Side-chain requirements for a nanobody against the HP domain of actin-binding LIM protein 3

A surface that mixes charged and nonpolar groups poses a chemical dilemma: covering its hydrocarbon is favorable, but burying neighboring carboxylates strips them of water, and their hydrogen bonds must be replaced. The site considered here, on the HP domain of human actin-binding LIM protein 3, is of this kind, with glutamates set among tyrosine, proline and aliphatic residues. All complexes are modeled, so both structures and binding outcomes are predictions rather than measurements.

Target sequence: MREYKIYPYELLLVTTRGRNRLPKDVDRTRLERHLSQEEFYQVFGMTISEFDRLALWKRNELKKQARLF

Starting nanobody: QWQLVESGGGLVQAGGSLRLSCTASGRISDLLNTGWYRQTAGNEREWVAYILGGGQIVYADSVKGRFTISRDNAKNTVYLQMNSLKPEDTAVYYCAALRLERRRPGGISFTQSWGQGTPVTVSS

Co-folded model of the target and the binder:
């Protein structure tokens, strides 16, 4: 699905048993895309355009730090 | 830690309405998210409605079209207007807030706070 339904950050957090907590309609490989533009900036400290220019390993590191990996 | 106080719960007949309020000890404009969860006996809390930091609103499918979330930043209060209530809406309703706290170095930290809960009973 190209269109991502927006969810609050805390509903997208990956925990030890996060499967039961994630909304059914999220892309589990791209949880960060379910953030609003404003929340994306608050969580990562950069815009999605800036984030997309980072190397894959760095994007994954930032997602892990934000508990979205 | 932020303090959140819910009010407005009670007993109401099916088809009726209730308005829940949640007053915060700090400025709600400083929060990443504010919203409502509910919990029935024997189950985990489920999300109901949120206001995101930028003002975007998200509802759970089960309440969309019947519930309306809003906030009054001057009063540090978040509201949940519940219309067309059904017996399955019976639950304890909790106000929730998330504050983002960035740490340097070492990444991001955040704190989620909960109110005490306000019970809502919808009789058939």
């Amino acid at each position: 699905m190209r269109e991502y339904k927006i969810y609050p950050y805390e509903l997208l957090l990956v925990t030890t048993r996060g499967r039961n907590r994630l909304p059914k309609d999220v892309d589990r490989t791209r949880l960060e895309r379910h953030l609003s533009q404003e929340e994306f900036y608050q969580v990562f400290g950069m815009t999605i355009s800036e984030f997309d220019r980072l190397a894959l390993w760095k994007r994954n590191e930032l997602k892990k730090q934000a508990r979205l990996f | 830690q932020w303090q959140l106080v819910e009010s407005g719960g009670g007993l109401v007949q099916a088809g009726g309405s209730l308005r829940l309020s949640c007053t915060a000890s700090g400025r709600i404009s400083d929060l990443l998210n504010t919203g409502w969860y509910r919990q029935t006996a024997g189950n985990e809390r489920e999300w109901v409605a949120y206001i995101l930091g930028g003002g975007q609103i998200v509802y759970a499918d089960s309440v969309k079209g019947r519930f309306t979330i809003s906030r009054d930043n001057a009063k540090n209060t978040v509201y949940l207007q519940m219309n067309s209530l059904k017996p399955e809406d019976t639950a304890v309703y909790y106000c929730a807030a998330l504050r983002l706290e960035r740490r340097r170095p070492g990444g991001i930290s955040f704190t989620q706070s909960w109110g005490q809960g306000t019970p809502v009973t919808v009789s058939s």

Numbering is sequential along each chain, not by an antibody scheme. Each candidate is made from and compared with the parent, the best design so far. All substitutions are in the binder.

1. N33S+L52V+L100V shortens a side chain in each binding loop (CDR). Asn33 in CDR1 hydrogen-bonds to target Glu10 and Glu39, Leu52 in CDR2 rests on target Pro8 and Glu39, and Leu100 in CDR3 meets target Gln42. The candidate ranks lower. Its pose is too uncertain to reveal which change is responsible.

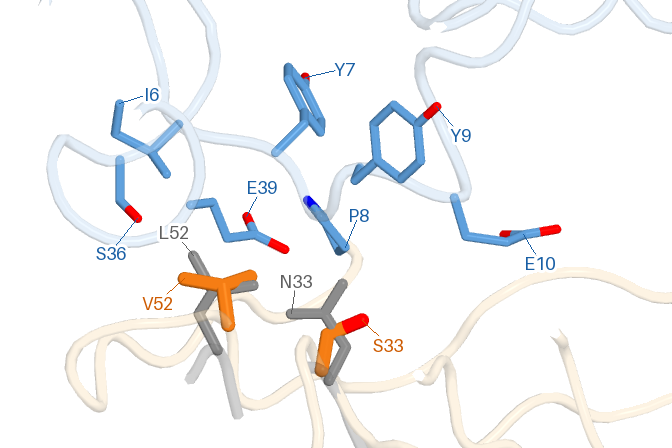
L52V and N33S near target Pro8, Glu10 and Glu39, with old side chains gray, new ones orange and target residues blue. In every panel, a dashed line is a polar contact in that particular model; the text counts only contacts that most of the models share.

2. N33Y+I108L replaces the same amide with a phenol and moves the branch point of CDR3 Ile108, which contacts target Val43. The pair is expected to reduce affinity. No reliable pose emerges, though losing the amide's bonds to the glutamates is a plausible cost.

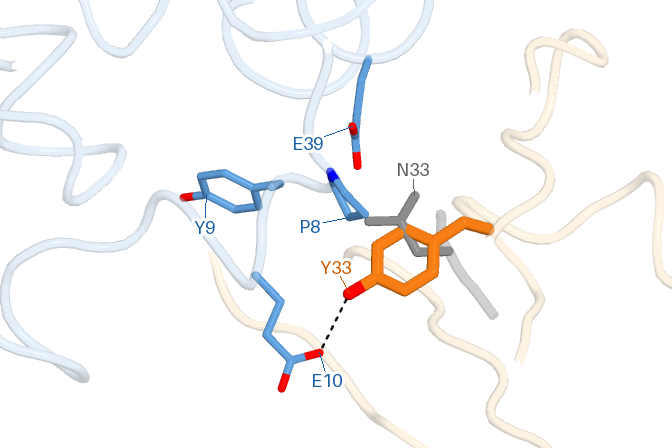
N33Y beside target Pro8, Tyr9, Glu10 and Glu39.

3. L32A+G53A+Q112R trims CDR1 Leu32, which lies against target Tyr9, Glu39 and Gln42. It also enlarges CDR2 Gly53 and CDR3 Gln112, which graze target Glu38 and Glu10, respectively. The set is predicted to be tolerated, without gain, and the parent stays. Lacking a dependable pose, harmless changes cannot be distinguished from offsetting ones.

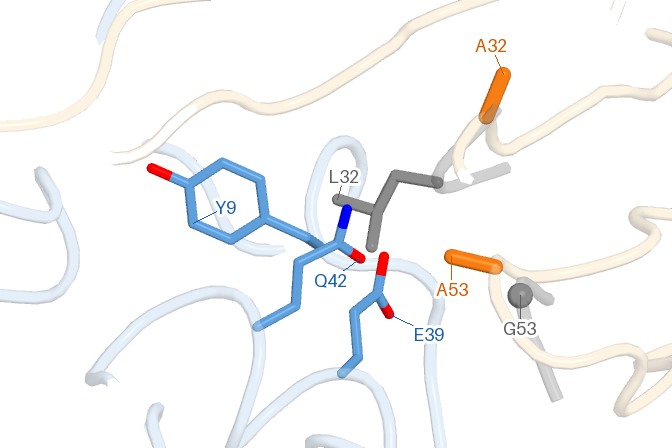
L32A and G53A with target Tyr9, Glu39 and Gln42.

4. S29D+L32S+L100V places an acid at CDR1 Ser29, which has no stable contact, and shortens Leu32 and Leu100, both neighbors of target Gln42. The result is inferior by the score. Reduced nonpolar coverage may contribute, but the geometry is unresolved.

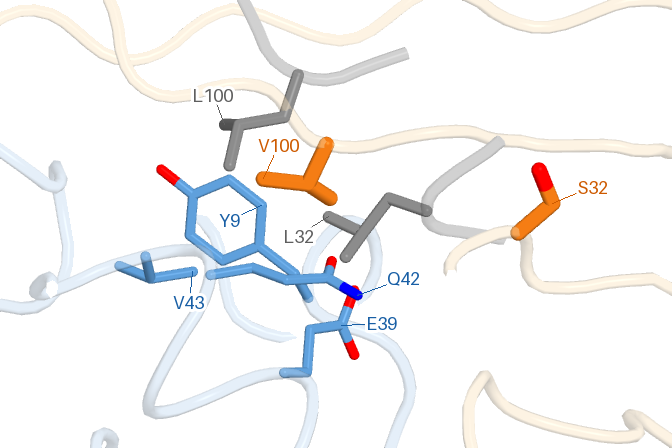
L100V and L32S with target Tyr9, Glu39, Gln42 and Val43.

5. D30S+G53V+L100V alters CDR1 Asp30, which lacks a steady partner, Gly53 at the edge of target Glu38, and Leu100 against target Gln42. This candidate ranks higher and becomes the parent. Val53 lies against target Glu38, Glu39 and Gln42, while Ser30 and Val100 make no lasting contact. Binder Leu32 leaves target Tyr9 and Glu39, and binder Leu52 also leaves that glutamate. Valine at 53 may compensate by covering the methylene groups of polar side chains, although its effect is not isolated.

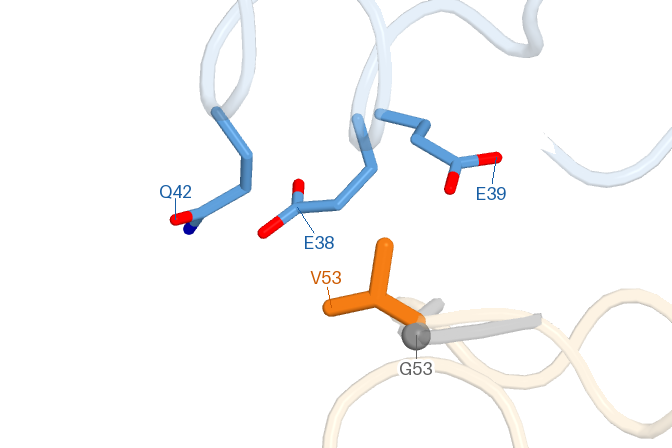
G53V beside target Glu38, Glu39 and Gln42.

6. L32A+V100L+E101Y changes Leu32, now only brushing target Gln42, and CDR3 Val100 and Glu101, neither steadily engaged. Predicted affinity is essentially unchanged, so the parent is kept. Leu100 reaches target Tyr9 and Gln42, Ala32 remains marginal, and Tyr101 finds no partner. Hydrogen bonds also appear elsewhere, showing that added contacts need not improve a prediction.

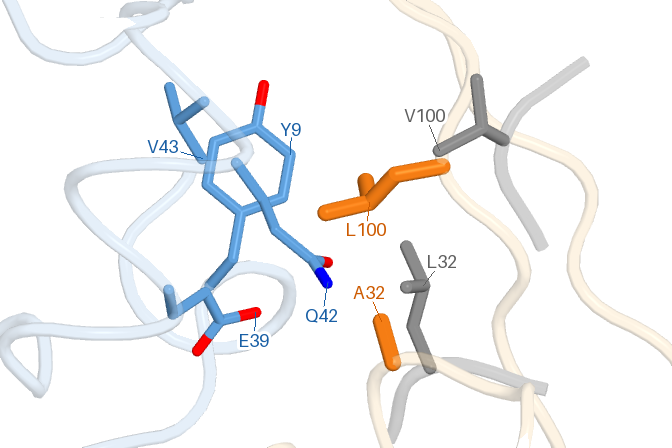
V100L and L32A near target Tyr9, Glu39, Gln42 and Val43.

7. G107S+F110W+Q112V lies wholly in CDR3. Phe110 sits against target Tyr9 and Val43, while Gly107 and Gln112 lightly touch target Gln65 and Glu10, respectively. A large predicted loss follows, with no trustworthy pose. The indole may be too bulky, but either accompanying substitution could also be responsible.

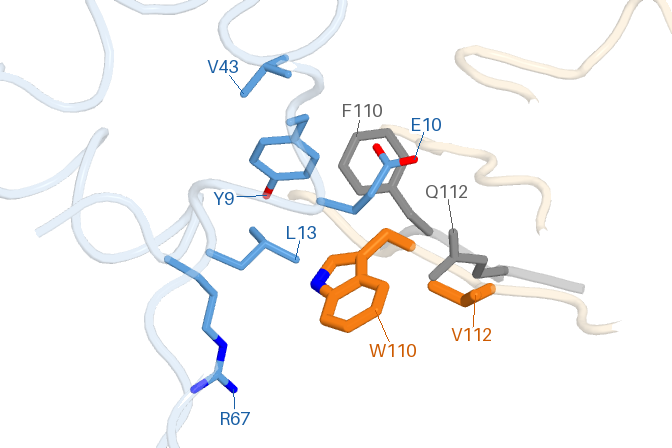
F110W and Q112V with target Tyr9, Glu10, Leu13, Val43 and Arg67.

8. N33V+Y50H+R103S removes the Asn33 amide, exchanges the CDR2 ring covering target Pro8, Glu10 and Leu11, and shortens CDR3 Arg103, which skims target Gln42. The candidate probably ranks lower and is not retained. It docks differently: His50 hydrogen-bonds to target Tyr9 and meets target Ala66 and Arg67, Val33 grazes target Gln65, and Ser103 is unengaged. The original residues around target Glu10 may therefore help orient the binder.

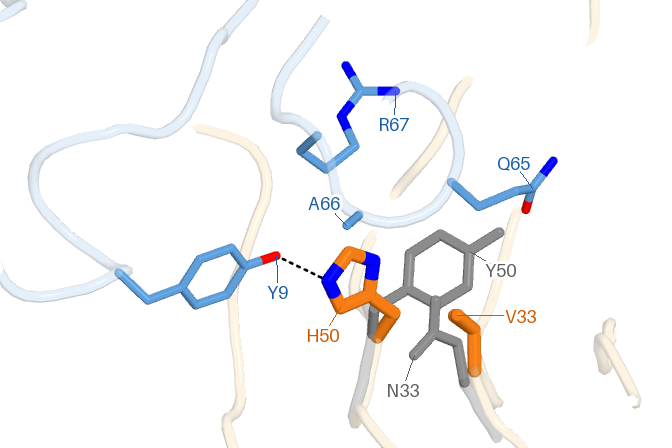
Y50H and N33V with target Tyr9, Gln65, Ala66 and Arg67, the parent overlaid on the new pose.

9. N33S+E101R shortens Asn33, still bonded to target Glu10 and Glu39, and reverses the charge of the unengaged Glu101. The combination is predicted to be damaging. The pose is uncertain, but serine may be too short to span the glutamates.

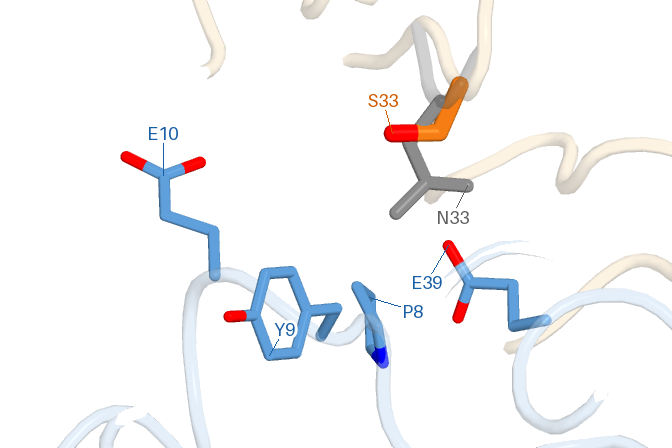
N33S among target Pro8, Tyr9, Glu10 and Glu39.

10. Q56S+Q112E alters CDR2 Gln56, which leans on target Ile6, and Gln112, at the fringe of target Glu10. Affinity is expected to fall sharply. With no credible pose, lost packing and repulsion between carboxylates both remain possible explanations.

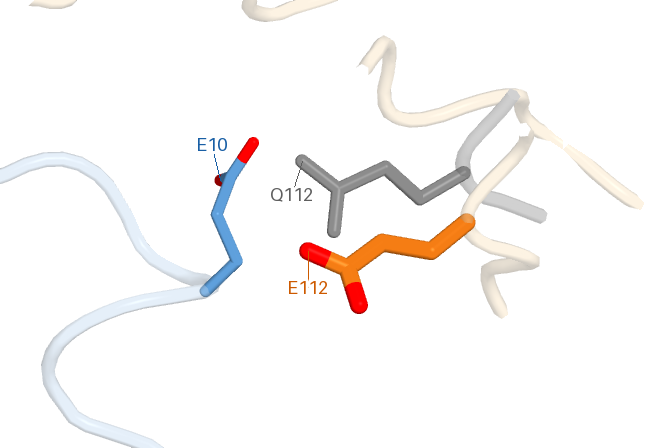
Q112E and target Glu10.

11. L52V+E101R shortens Leu52, resting on target Pro8, and reverses the charge at Glu101, which has no stable contact. Superior by the score, this candidate becomes the parent. Val52 keeps the proline contact and Arg101 remains free. Binder Asn33 and Val58 gain packing with target Pro8 and Tyr7, respectively, and the Val53 backbone hydrogen-bonds to target Ser36. The smaller residue may let CDR2 settle closer. Both substitutions also occur in lower-ranked candidates containing N33S, which casts suspicion on that serine.

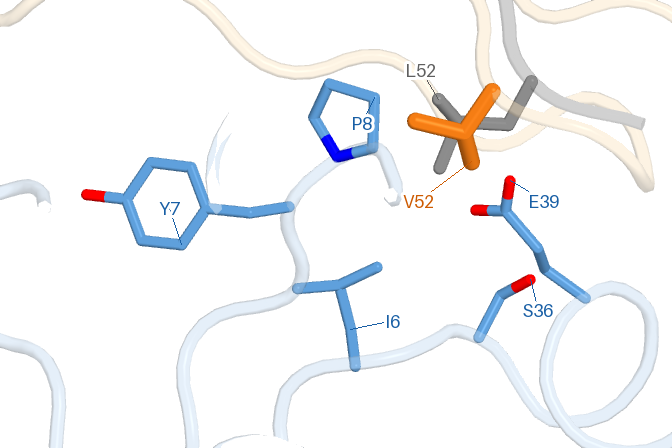
L52V with target Ile6, Tyr7, Pro8, Ser36 and Glu39.

12. L31S+L98F+G106T changes CDR1 Leu31, whose backbone bonds to target Gln42, CDR3 Leu98, against target Glu10, and CDR3 Gly106, just reaching target Gln65. The set is expected to enhance affinity and is carried forward. Ser31 preserves the backbone bond, Phe98 covers the same glutamate, and Thr106 engages target Gln65 more fully. Binder Val100 gains contact with target Glu39, Arg102 pairs backbones with target Gln42, and Phe110 trades target Leu13 for Glu10. A better-seated CDR3 is a plausible cause, though no single substitution can be credited.

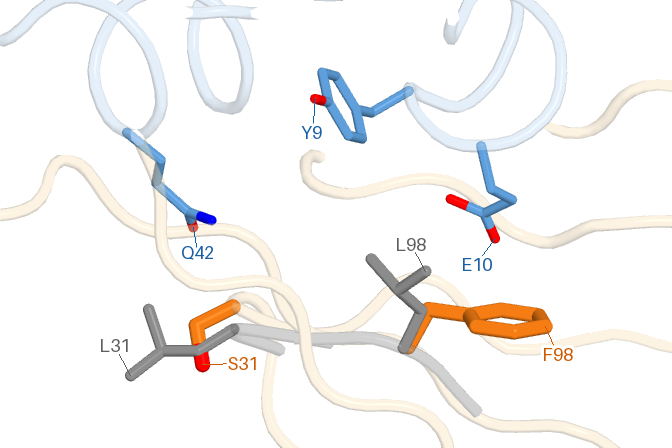
L98F and L31S near target Tyr9, Glu10 and Gln42.

13. Y50K+G54N+V100D replaces Tyr50, which covers target Pro8, Glu10 and Leu11 and hydrogen-bonds to the glutamate, and CDR2 Gly54, which brushes target Glu38. It also replaces Val100, now nestled against target Tyr9, Glu39 and Val43 with a backbone bond to Gln42. The candidate ranks far lower and has no reliable pose. Burying new charges is probably costly, particularly an aspartate beside a glutamate.

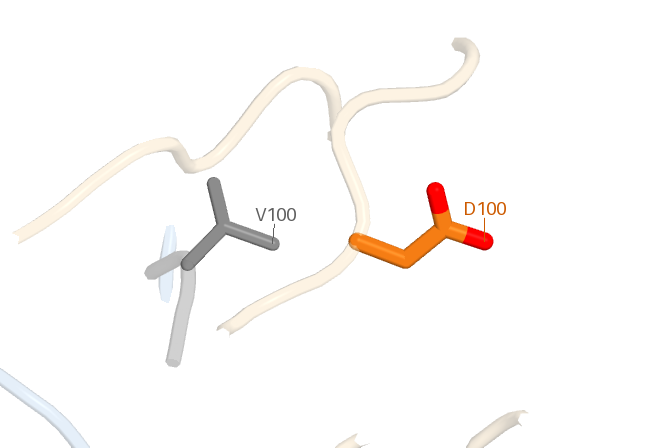
V100D, with the parent overlaid on the new pose.

14. N33S+I108L changes Asn33, which bridges the glutamates and touches target Pro8, and Ile108, now against target Tyr9 and Ala66. The outcome is a predicted loss. Ser33 bonds to target Glu10 but not Glu39, and Leu108 exchanges target Tyr9 for Val43. Binder Tyr50 and Val100 lose their hydrogen bonds, suggesting a weakened polar network that new contacts with target Arg21 do not offset.

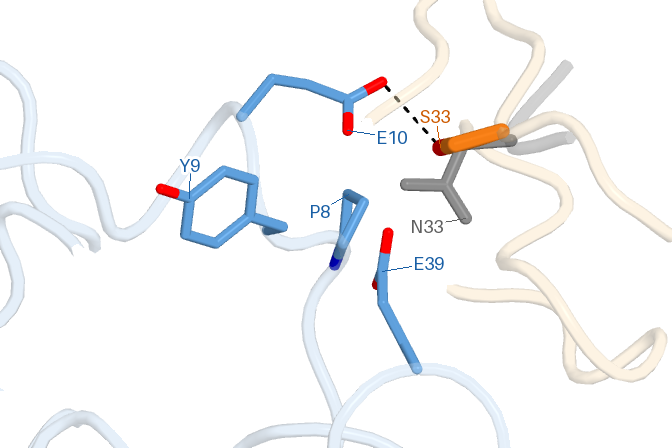
N33S with target Pro8, Tyr9, Glu10 and Glu39.

15. I108L+F110Y combines the same isomer exchange with a hydroxyl on Phe110, which adjoins target Tyr9 and Glu10. It ranks lower than the parent. Tyr110 keeps those contacts, but Leu108 again leaves target Tyr9 for Val43. Binder Tyr50 loses its bond to target Glu10 and framework Trp47 leaves target Tyr7, although Arg102 gains bonds to the target backbone. Small changes in CDR3 appear to propagate across the interface.

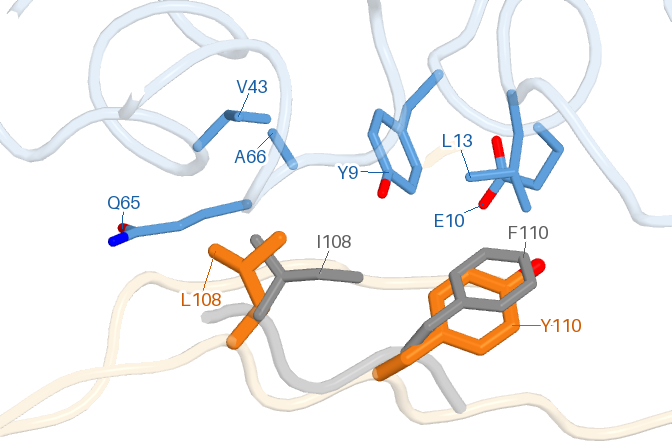
I108L and F110Y with target Tyr9, Glu10, Val43 and Ala66.

16. N33S+Q56E shortens the bridging Asn33 and puts a charge on Gln56, the neighbor of target Ile6. The pair is predicted to be severely damaging. The pose shifts, adding contacts with target Arg19, Asn20 and Arg21. Ser33 retains only target Glu10, Glu56 disengages, and binder Trp47 and Tyr50 leave target Tyr7 and Pro8, respectively. The loss exceeds that of other N33S candidates, suggesting that a carboxylate is poorly suited beside the isoleucine.

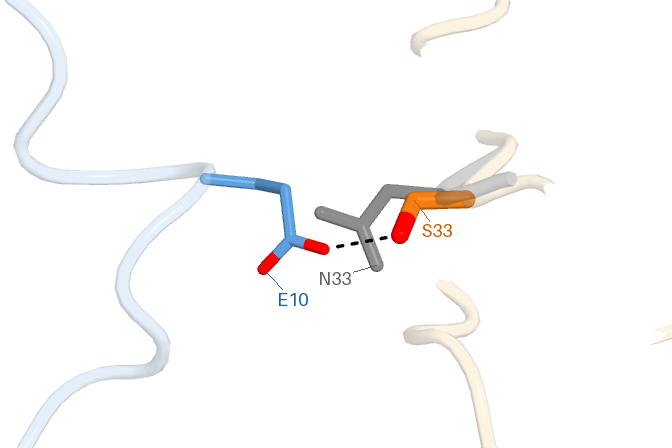
N33S and target Glu10, with the parent superimposed on the new pose.

Candidate 12 is the best overall, carrying D30S+L31S+L52V+G53V+L98F+L100V+E101R+G106T. It ranks far higher than the starting design, and its interface is modeled with moderate confidence.

Final nanobody: QWQLVESGGGLVQAGGSLRLSCTASGRISSSLNTGWYRQTAGNEREWVAYIVVGGQIVYADSVKGRFTISRDNAKNTVYLQMNSLKPEDTAVYYCAAFRVRRRRPTGISFTQSWGQGTPVTVSS

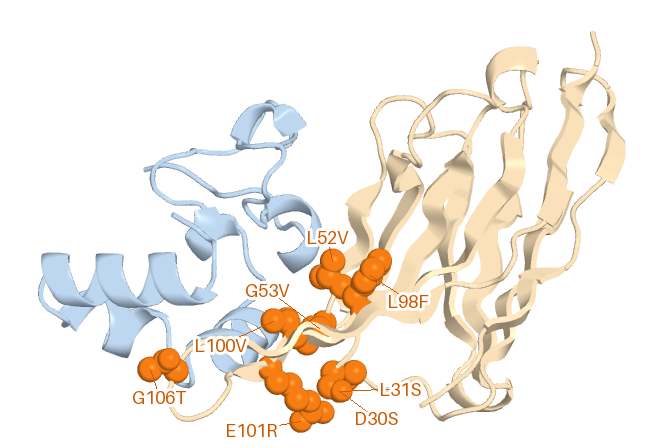
The final complex, with the target pale blue, the binder pale orange and side chains that differ from the start as orange spheres.

The predictions favor a binder that supplies hydrogen bonds to this target's glutamates while covering the hydrocarbon around them. Binder Asn33 bridges target Glu10 and Glu39, and Tyr50 adds both a hydroxyl for Glu10 and a ring over target Pro8 and Leu11. Aromatic residues at binder positions 47, 98 and 110 extend this coverage. Compact, branched side chains suit the surrounding positions: valine at 52, 53 and 100, threonine at 106 and isoleucine at 108. Neutral Gln56 covers target Ile6, framework Glu44 pairs with target Arg21, and backbone groups hold target Ser36 and Gln42.

The predictions disfavor candidates that replace binder Asn33, Tyr50 or Gln56, enlarge Phe110, put leucine at 108, or introduce acids at 56, 100 or 112. Because every candidate combines substitutions, these preferences are inferences from the combinations tried.